# A minibinder against a Burkholderiales GNAT family N-acetyltransferase

The target acetyltransferase: MYISALVESDIALLVPLLWDDRVYEHIGGRHSDADVLSLSLQRALDASRAESTSELWLNYSMRLRDGDHLIGRLEATVHDGIVEVAFLLGVEYWGHGYAKEGLSWLHQELARVCPGARCWATTLPENARSNRLLLSCGYVRVNPAMAPQLLTYDDGDWVYCATEVAPLFSGFAA

The starting minibinder, 69 residues long: MTFLKRLLEEADKALNEEGDLEKARRILKEFYENATSESSKELIRRMMETPDEDLKKYFNKLFGQFPFK

Co-folded model of the target and the binder:
Amino acid sequence: MYISALVESDIALLVPLLWDDRVYEHIGGRHSDADVLSLSLQRALDASRAESTSELWLNYSMRLRDGDHLIGRLEATVHDGIVEVAFLLGVEYWGHGYAKEGLSWLHQELARVCPGARCWATTLPENARSNRLLLSCGYVRVNPAMAPQLLTYDDGDWVYCATEVAPLFSGFAA
Amino acid sequence: MTFLKRLLEEADKALNEEGDLEKARRILKEFYENATSESSKELIRRMMETPDEDLKKYFNKLFGQFPFK
């Protein structure tokens, strides 16, 4: 698997991959029109290109090396000294460890891009797949009242924080 | 230039830049009345049926950076 920055040409490929009732069942609602997903991906891409001193928007496409198939996306939003992460895979690519591999890559990338920032994620409580994934990646569940203000947080969400993910933290000097 | 792109841009400004729920409701009604496809009508109708306290969050979930929960 390899990961690259989201580009506009990826959007047309990501839409049929991710526009699936099963993909949205566990993430809080389905778009009624595939163009909505296309527009949301374009909005994410535009935000990644925008110059801002308060927020940095990072968006990536995940691909298999064999055949260069797009399998999903990764995203991170850096703000207020923290990072919020999210991911989405096409349903055909669930259960292969790709999300764990992708999130591990993202943590290494974030150690380069914004050293010292801690990673946060939110989930719906019933999203057992994502909850298990985050635990397997070294996240721990925390009390939402003890979390910073998270852009992704909705009332009732579970909140996760990465305990230690920066393998080069002690050696990062540049 | 697309219908949904115009809806996104106008509603986003009203909800997220101006915080003007009444304006957002007027935009949704106007776009609903001009929608030509059933999928577009359904999308807008669901937003129109969303309570005021939830509309901004629902809109941002549909068109936002953070689709995952």

The site spans strands carrying target W57, R73–E75 and A86–L88, a helix running through V36 and R43, and loops at H26–S32 and Q149–D157. All structures and binding effects here are computed rather than measured, and may be mistaken. Every swap is in the binder, and each variant is compared with the reference, the best design so far. We begin with a design that has no reliable placement on the target.

## The binder's helices and loops

We swap F to L at position 59 and F to R at position 66, and the predicted outcome is a loss of affinity. These positions lie in helix 4 and the C-terminal tail. Neither design docks convincingly, so no contacts explain the difference.

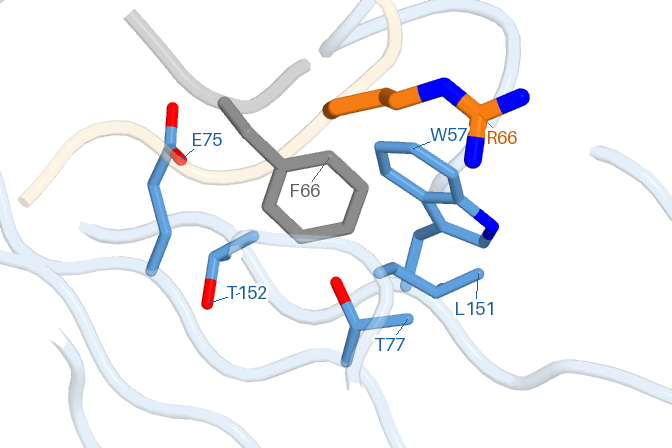
F to R at position 66 near target W57, E75 and T152, with the old side chain gray, the new one orange and target residues blue. The close-ups each come from a single predicted structure, whose polar contacts are dashed; the text follows the consensus of the predictions, so the two can differ.

Applied to the reference, L to V at position 21, S to N at position 39 and F to I at position 59 are predicted to favor binding strongly. A definite pose appears. Binder N39, in helix 3, hydrogen-bonds to target Q149 and the L150 backbone and rests against Y153; its amide plausibly suits this loop's exposed polar groups. Binder V21 and I59 make no lasting target contact but could influence the fold, so credit is shared. This becomes the reference.

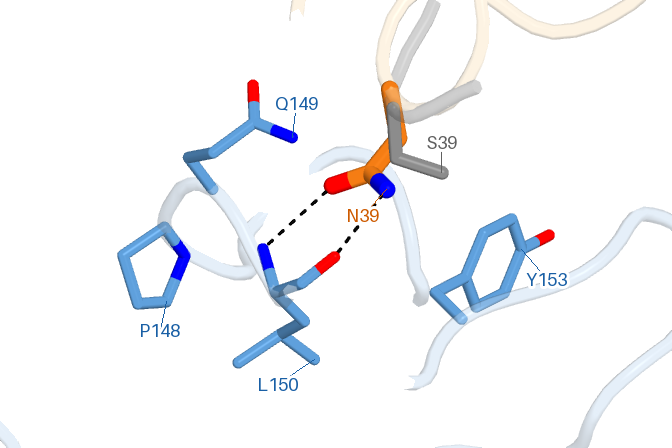
S to N at position 39, with the designs superimposed, beside target Q149, L150 and Y153.

The variant with N to L at position 16 and S to H at position 37 is a far weaker predicted binder, and its placement becomes uncertain. Binder N16 only grazed target R43, but S37 hydrogen-bonded to target D155 through both backbone and side chain. A histidine ring may not fit where that small hydroxyl did.

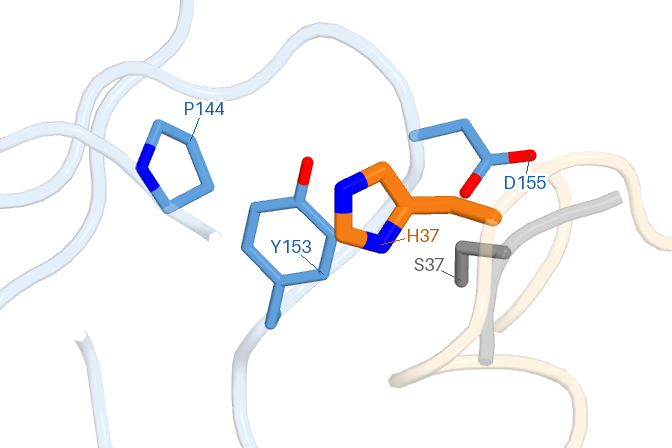
S to H at position 37, with target P144, Y153 and D155.

## The tail and helix 3

For Q to N at position 65 with F to L at position 68, the prediction is lower affinity. The shorter binder N65 keeps target W57 but trades E75 and T77 for A44 and N59. Binder F68 lay against target Y24, H31, L37, R73 and L88, whereas leucine just brushes I27. Binder K69 also loses its salt bridge to target D157. New contacts from binder K61 and P67 apparently do not compensate.

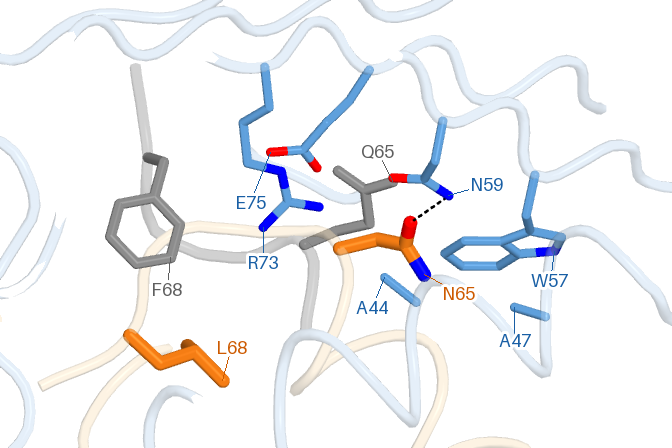
Q to N at position 65 and F to L at position 68, with the designs superimposed, near target A44, W57, N59 and R73.

Swapping R to Y at position 46 and F to E at position 66 strongly disfavors binding in the model, leaving no dependable pose. Tyrosine cannot replace the salt bridge from binder R46 to target D80. Glutamate puts a charge where F66 leaned on target T152, near an acidic stretch. Either could be costly.

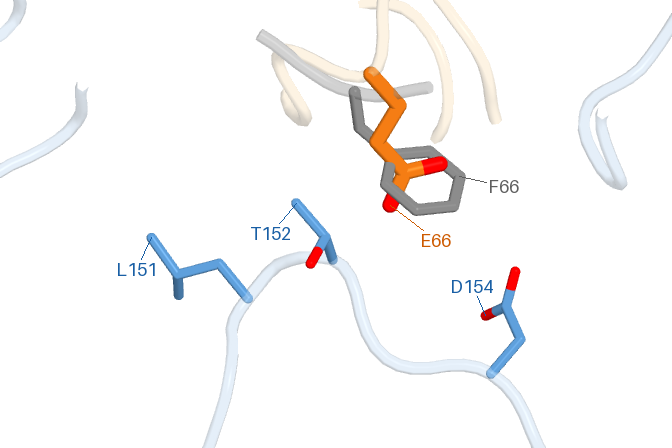
F to E at position 66, with target L151, T152 and D154.

The variant carrying L to A at position 43, Q to E at position 65 and F to L at position 68 is expected to bind much more weakly, and fails to settle on the target. Alanine shortens a side chain that covered target L151, glutamate brings like charge toward target E75, and the ring at binder 68 is gone. Their effects cannot be separated.

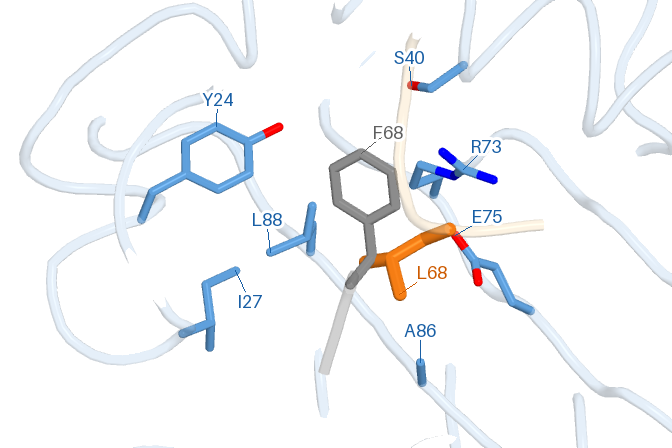
F to L at position 68, with the designs superimposed, among target Y24, I27, R73 and L88.

## Helix 1 and neighboring contacts

With D to W at position 12 and T to Y at position 36, the computed affinity falls. Binder W12 reaches target L39 but gives up the aspartate's salt bridge to target R43. Binder Y36 lies against target D155 and bonds through its backbone, without threonine's side-chain hydrogen bond. Added bulk seems a poor exchange for these polar pairings.

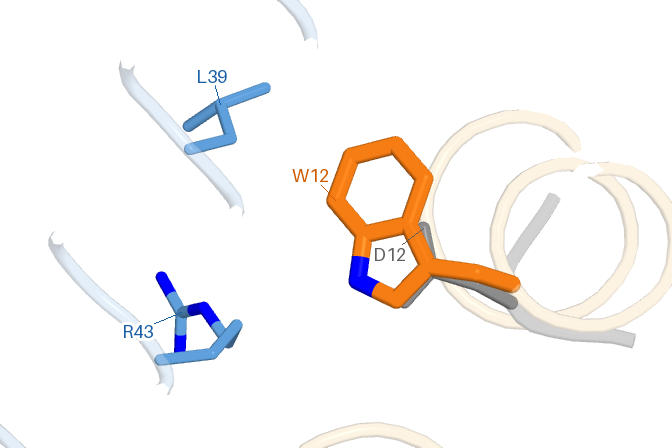
D to W at position 12, with target L39 and R43.

Together, K to E at position 5, S to Q at position 37 and L to E at position 62 are predicted to disfavor binding heavily. No clear pose survives. Binder K5 had bonded to the target G29 backbone, S37 to target D155, and L62 had nestled against target W57 and L151. A carboxylate on that hydrophobic patch is one plausible cause.

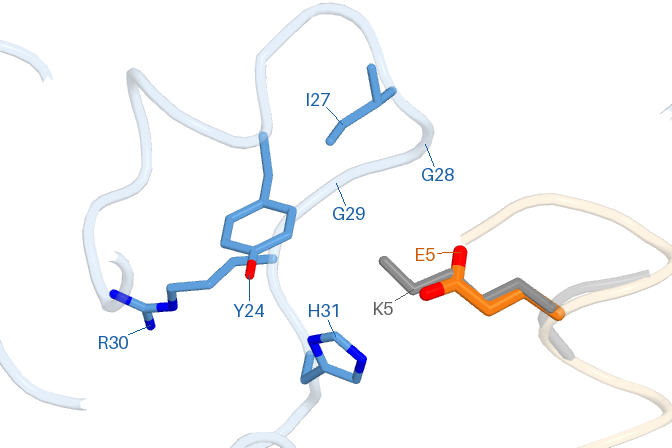
K to E at position 5, with the designs superimposed, beside target G28, G29, R30 and H31.

The variant with K to L at position 5 and F to M at position 66 is a stronger predicted binder. Binder L5 exchanges the hydrogen bond to target G29 for packing against R30 and H31. Binder M66 leaves target T152 to lie across R73–E75 and A86–L88, its backbone bonding to E75. A flexible, nonpolar chain may follow these strands better than a ring. Binder E9 also gains target S32 and V36, although T2 and L4 release target D154. Both swaps enter the reference.

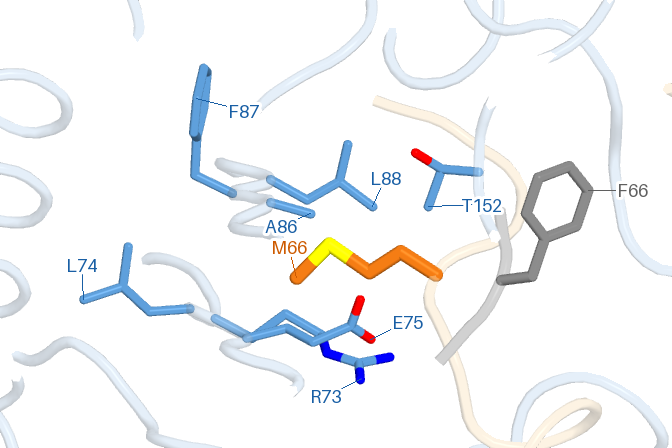
F to M at position 66, with target R73–E75, A86–L88 and T152.

For F to L at position 3 with E to N at position 49, we get a large predicted gain of affinity. Neither old residue held the target steadily, and binder N49 still does not. The backbones of binder L3 and L4 now bond to target D154, and L4 packs against T152. Leucine may let the start of helix 1 seat better, while removing a negative charge could help near acidic target residues. The pair is carried forward as the new reference.

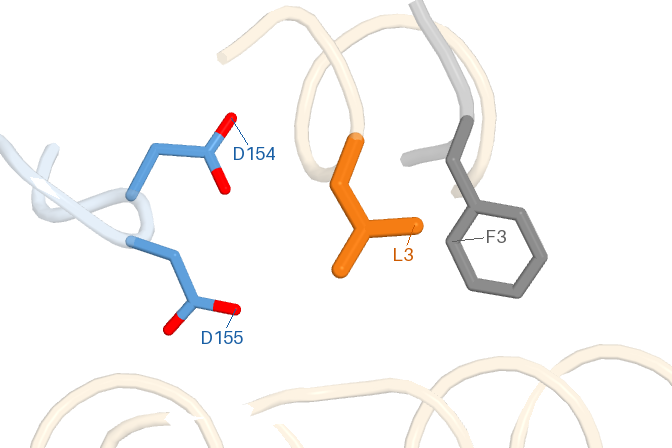
F to L at position 3, with target D154 and D155.

On this reference, N to F at position 16 and N to S at position 60 disfavor predicted binding. Both positions face target R43. Binder F16 makes fuller contact with it, but S60 hardly reaches it, losing asparagine's hydrogen bond and packing. Binder Q65 also loses its bond to the target L151 backbone.

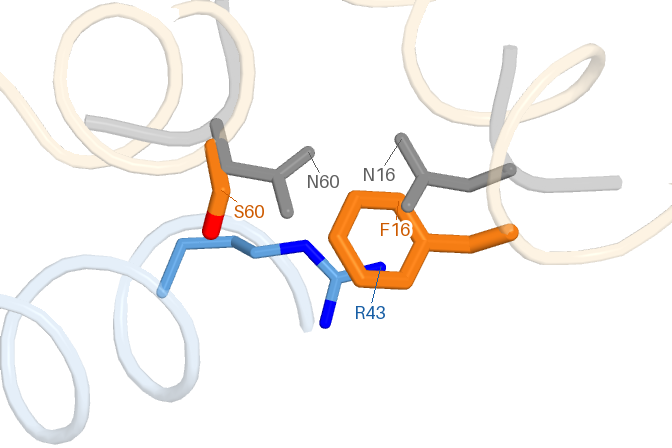
N to F at position 16 and N to S at position 60, around target R43.

## Helices 3 and 4 and the chain ends

The variant with L to Q at position 5, R to D at position 46 and F to L at position 63 is modelled as a far weaker binder. Binder Q5 comes away from target G29–H31, and D46 trades the salt bridge to target D80 for a hydrogen bond to Q149. Binder L63 keeps its backbone bond to target S40 but packs against R43 instead of H31 and V36. With binder E9 also leaving target S32, this whole flank seems to loosen.

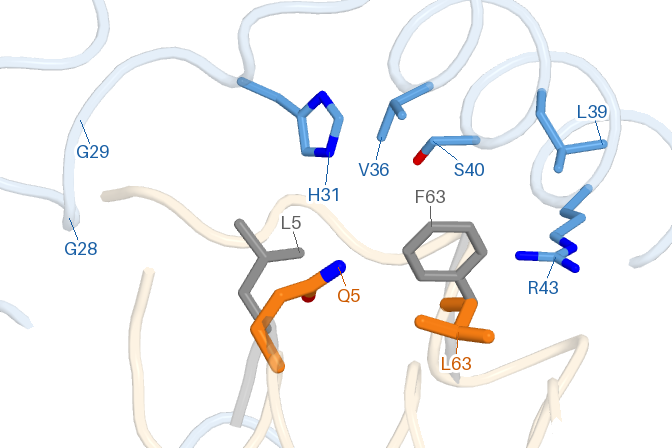
L to Q at position 5 and F to L at position 63, with target G29, H31, V36, S40 and R43.

For L to Y at position 4, A to F at position 35 and E to D at position 42, predicted affinity drops sharply. Binder Y4 loses leucine's hold on target T152 and D154, F35 finds no stable partner, and D42 remains marginal at target Q149. Binder T36 and S37 lose their backbone bonds to target D155, suggesting that the larger rings disturb the fit along this loop.

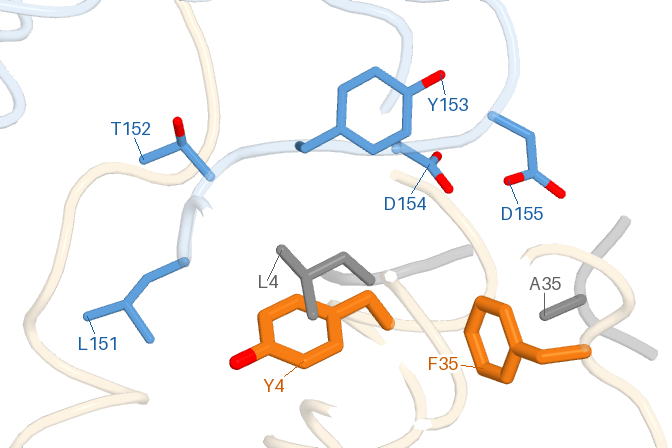
L to Y at position 4 and A to F at position 35, along target L151–D155.

Swapping L to H at position 43 and Q to R at position 65 is computed to disfavor binding severely, and the pose becomes unreliable. Both original residues touched target L151, with Q65 also bonding to its backbone and contacting target W57 and E75. Histidine is more polar and arginine longer and charged, so either may upset this junction.

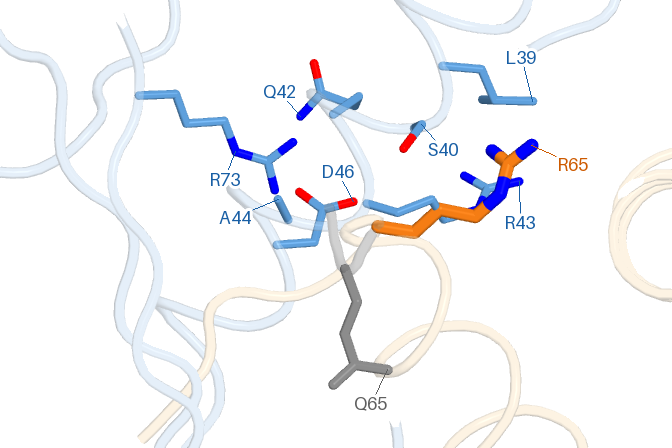
Q to R at position 65, with the designs superimposed, near target S40, R43, D46 and R73.

The variant with N to H at position 34 and F to A at position 68 is a much weaker binder by prediction, with no settled placement. Binder N34 only skimmed target D155, whereas F68 packed against target I27, F87 and L88. Losing that hydrophobic contact is the likelier explanation.

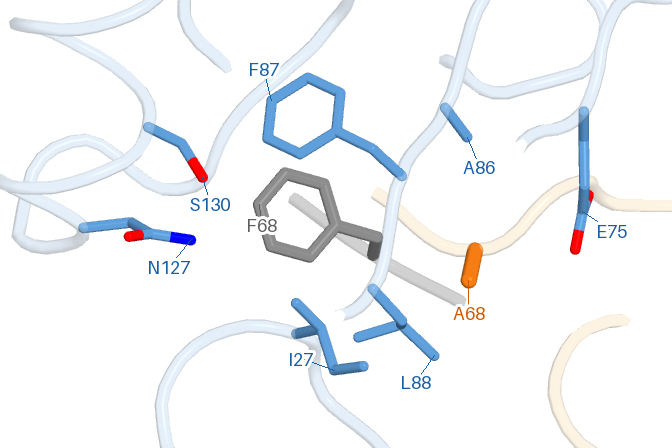
F to A at position 68, among target I27, F87 and L88.

With S to D at position 40 and L to F at position 43, the predicted outcome is a large loss of affinity. Binder S40 hydrogen-bonded to target D155; aspartate instead sits close to target D154, where it is probably repelled. Binder F43 scarcely meets target L151 despite its size, and binder L4 loses target T152 and D154.

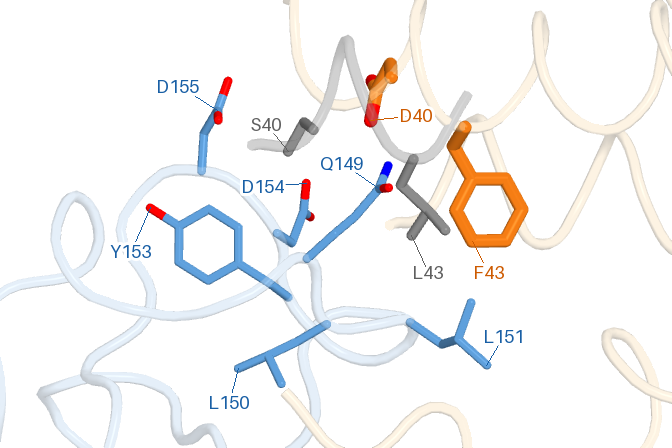
S to D at position 40 and L to F at position 43, with target L151, D154 and D155.

Applied together, E to H at position 9, F to L at position 68 and K to M at position 69 strongly disfavor binding in the prediction. Binder H9 loses the hydrogen bonds to target S32, and L5 leaves target G29–H31. The tail shifts, with L68 reaching target L134 and M69 lying against F87, L88 and W94. That packing comes without lysine's salt bridge to target D157 or its bonds to T122 and N127.

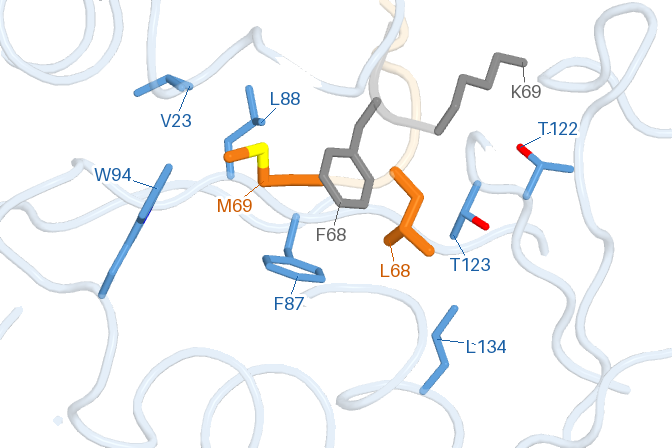
F to L at position 68 and K to M at position 69, with the designs superimposed, near target F87, W94, T122 and L134.

## What the predictions favor

The best design carries L3, L5, V21, N39, N49, I59 and M66 in place of the starting residues. It has a confidently modelled interface and far stronger predicted binding than the start: MTLLLRLLEEADKALNEEGDVEKARRILKEFYENATSENSKELIRRMMNTPDEDLKKYINKLFGQMPFK

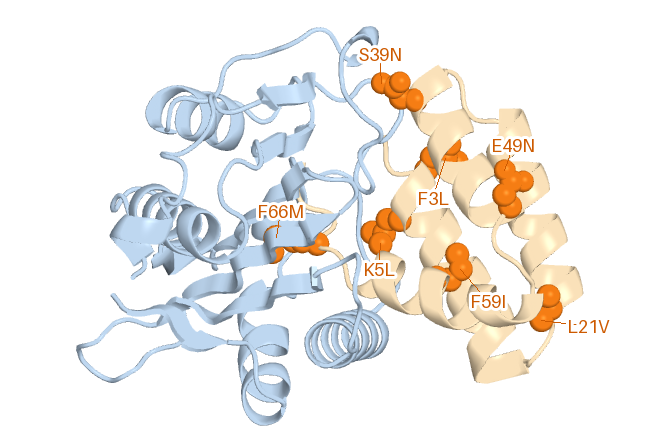
The whole final complex, target pale blue and binder pale orange, with side chains that differ from the start as orange spheres.

Swaps always came in groups, so the preferences at single positions are inferences. Along target Y153–D155, the predictions favor small, neutral hydrogen-bonding residues: binder T36, S37, N39 and S40. Leucines at binder 3 and 4 present their backbones to target D154. Bulky rings or added negative charge here accompany losses.

The favored packing comes from binder L43 and L62 at target L151, L5 and F63 around target H31, flexible M66 across the strands, and aromatic F68 against target I27, F87 and L88. The predictions argue against shrinking these side chains or making them polar or charged.

Polar pairings complete the interface: binder E9 with target S32, binder D12 and N60 with target R43, binder R46 with target D80, binder Q65 with the target L151 backbone, and binder K69 with target D157. The predictions favor keeping their length and charge over trading them for more nonpolar surface.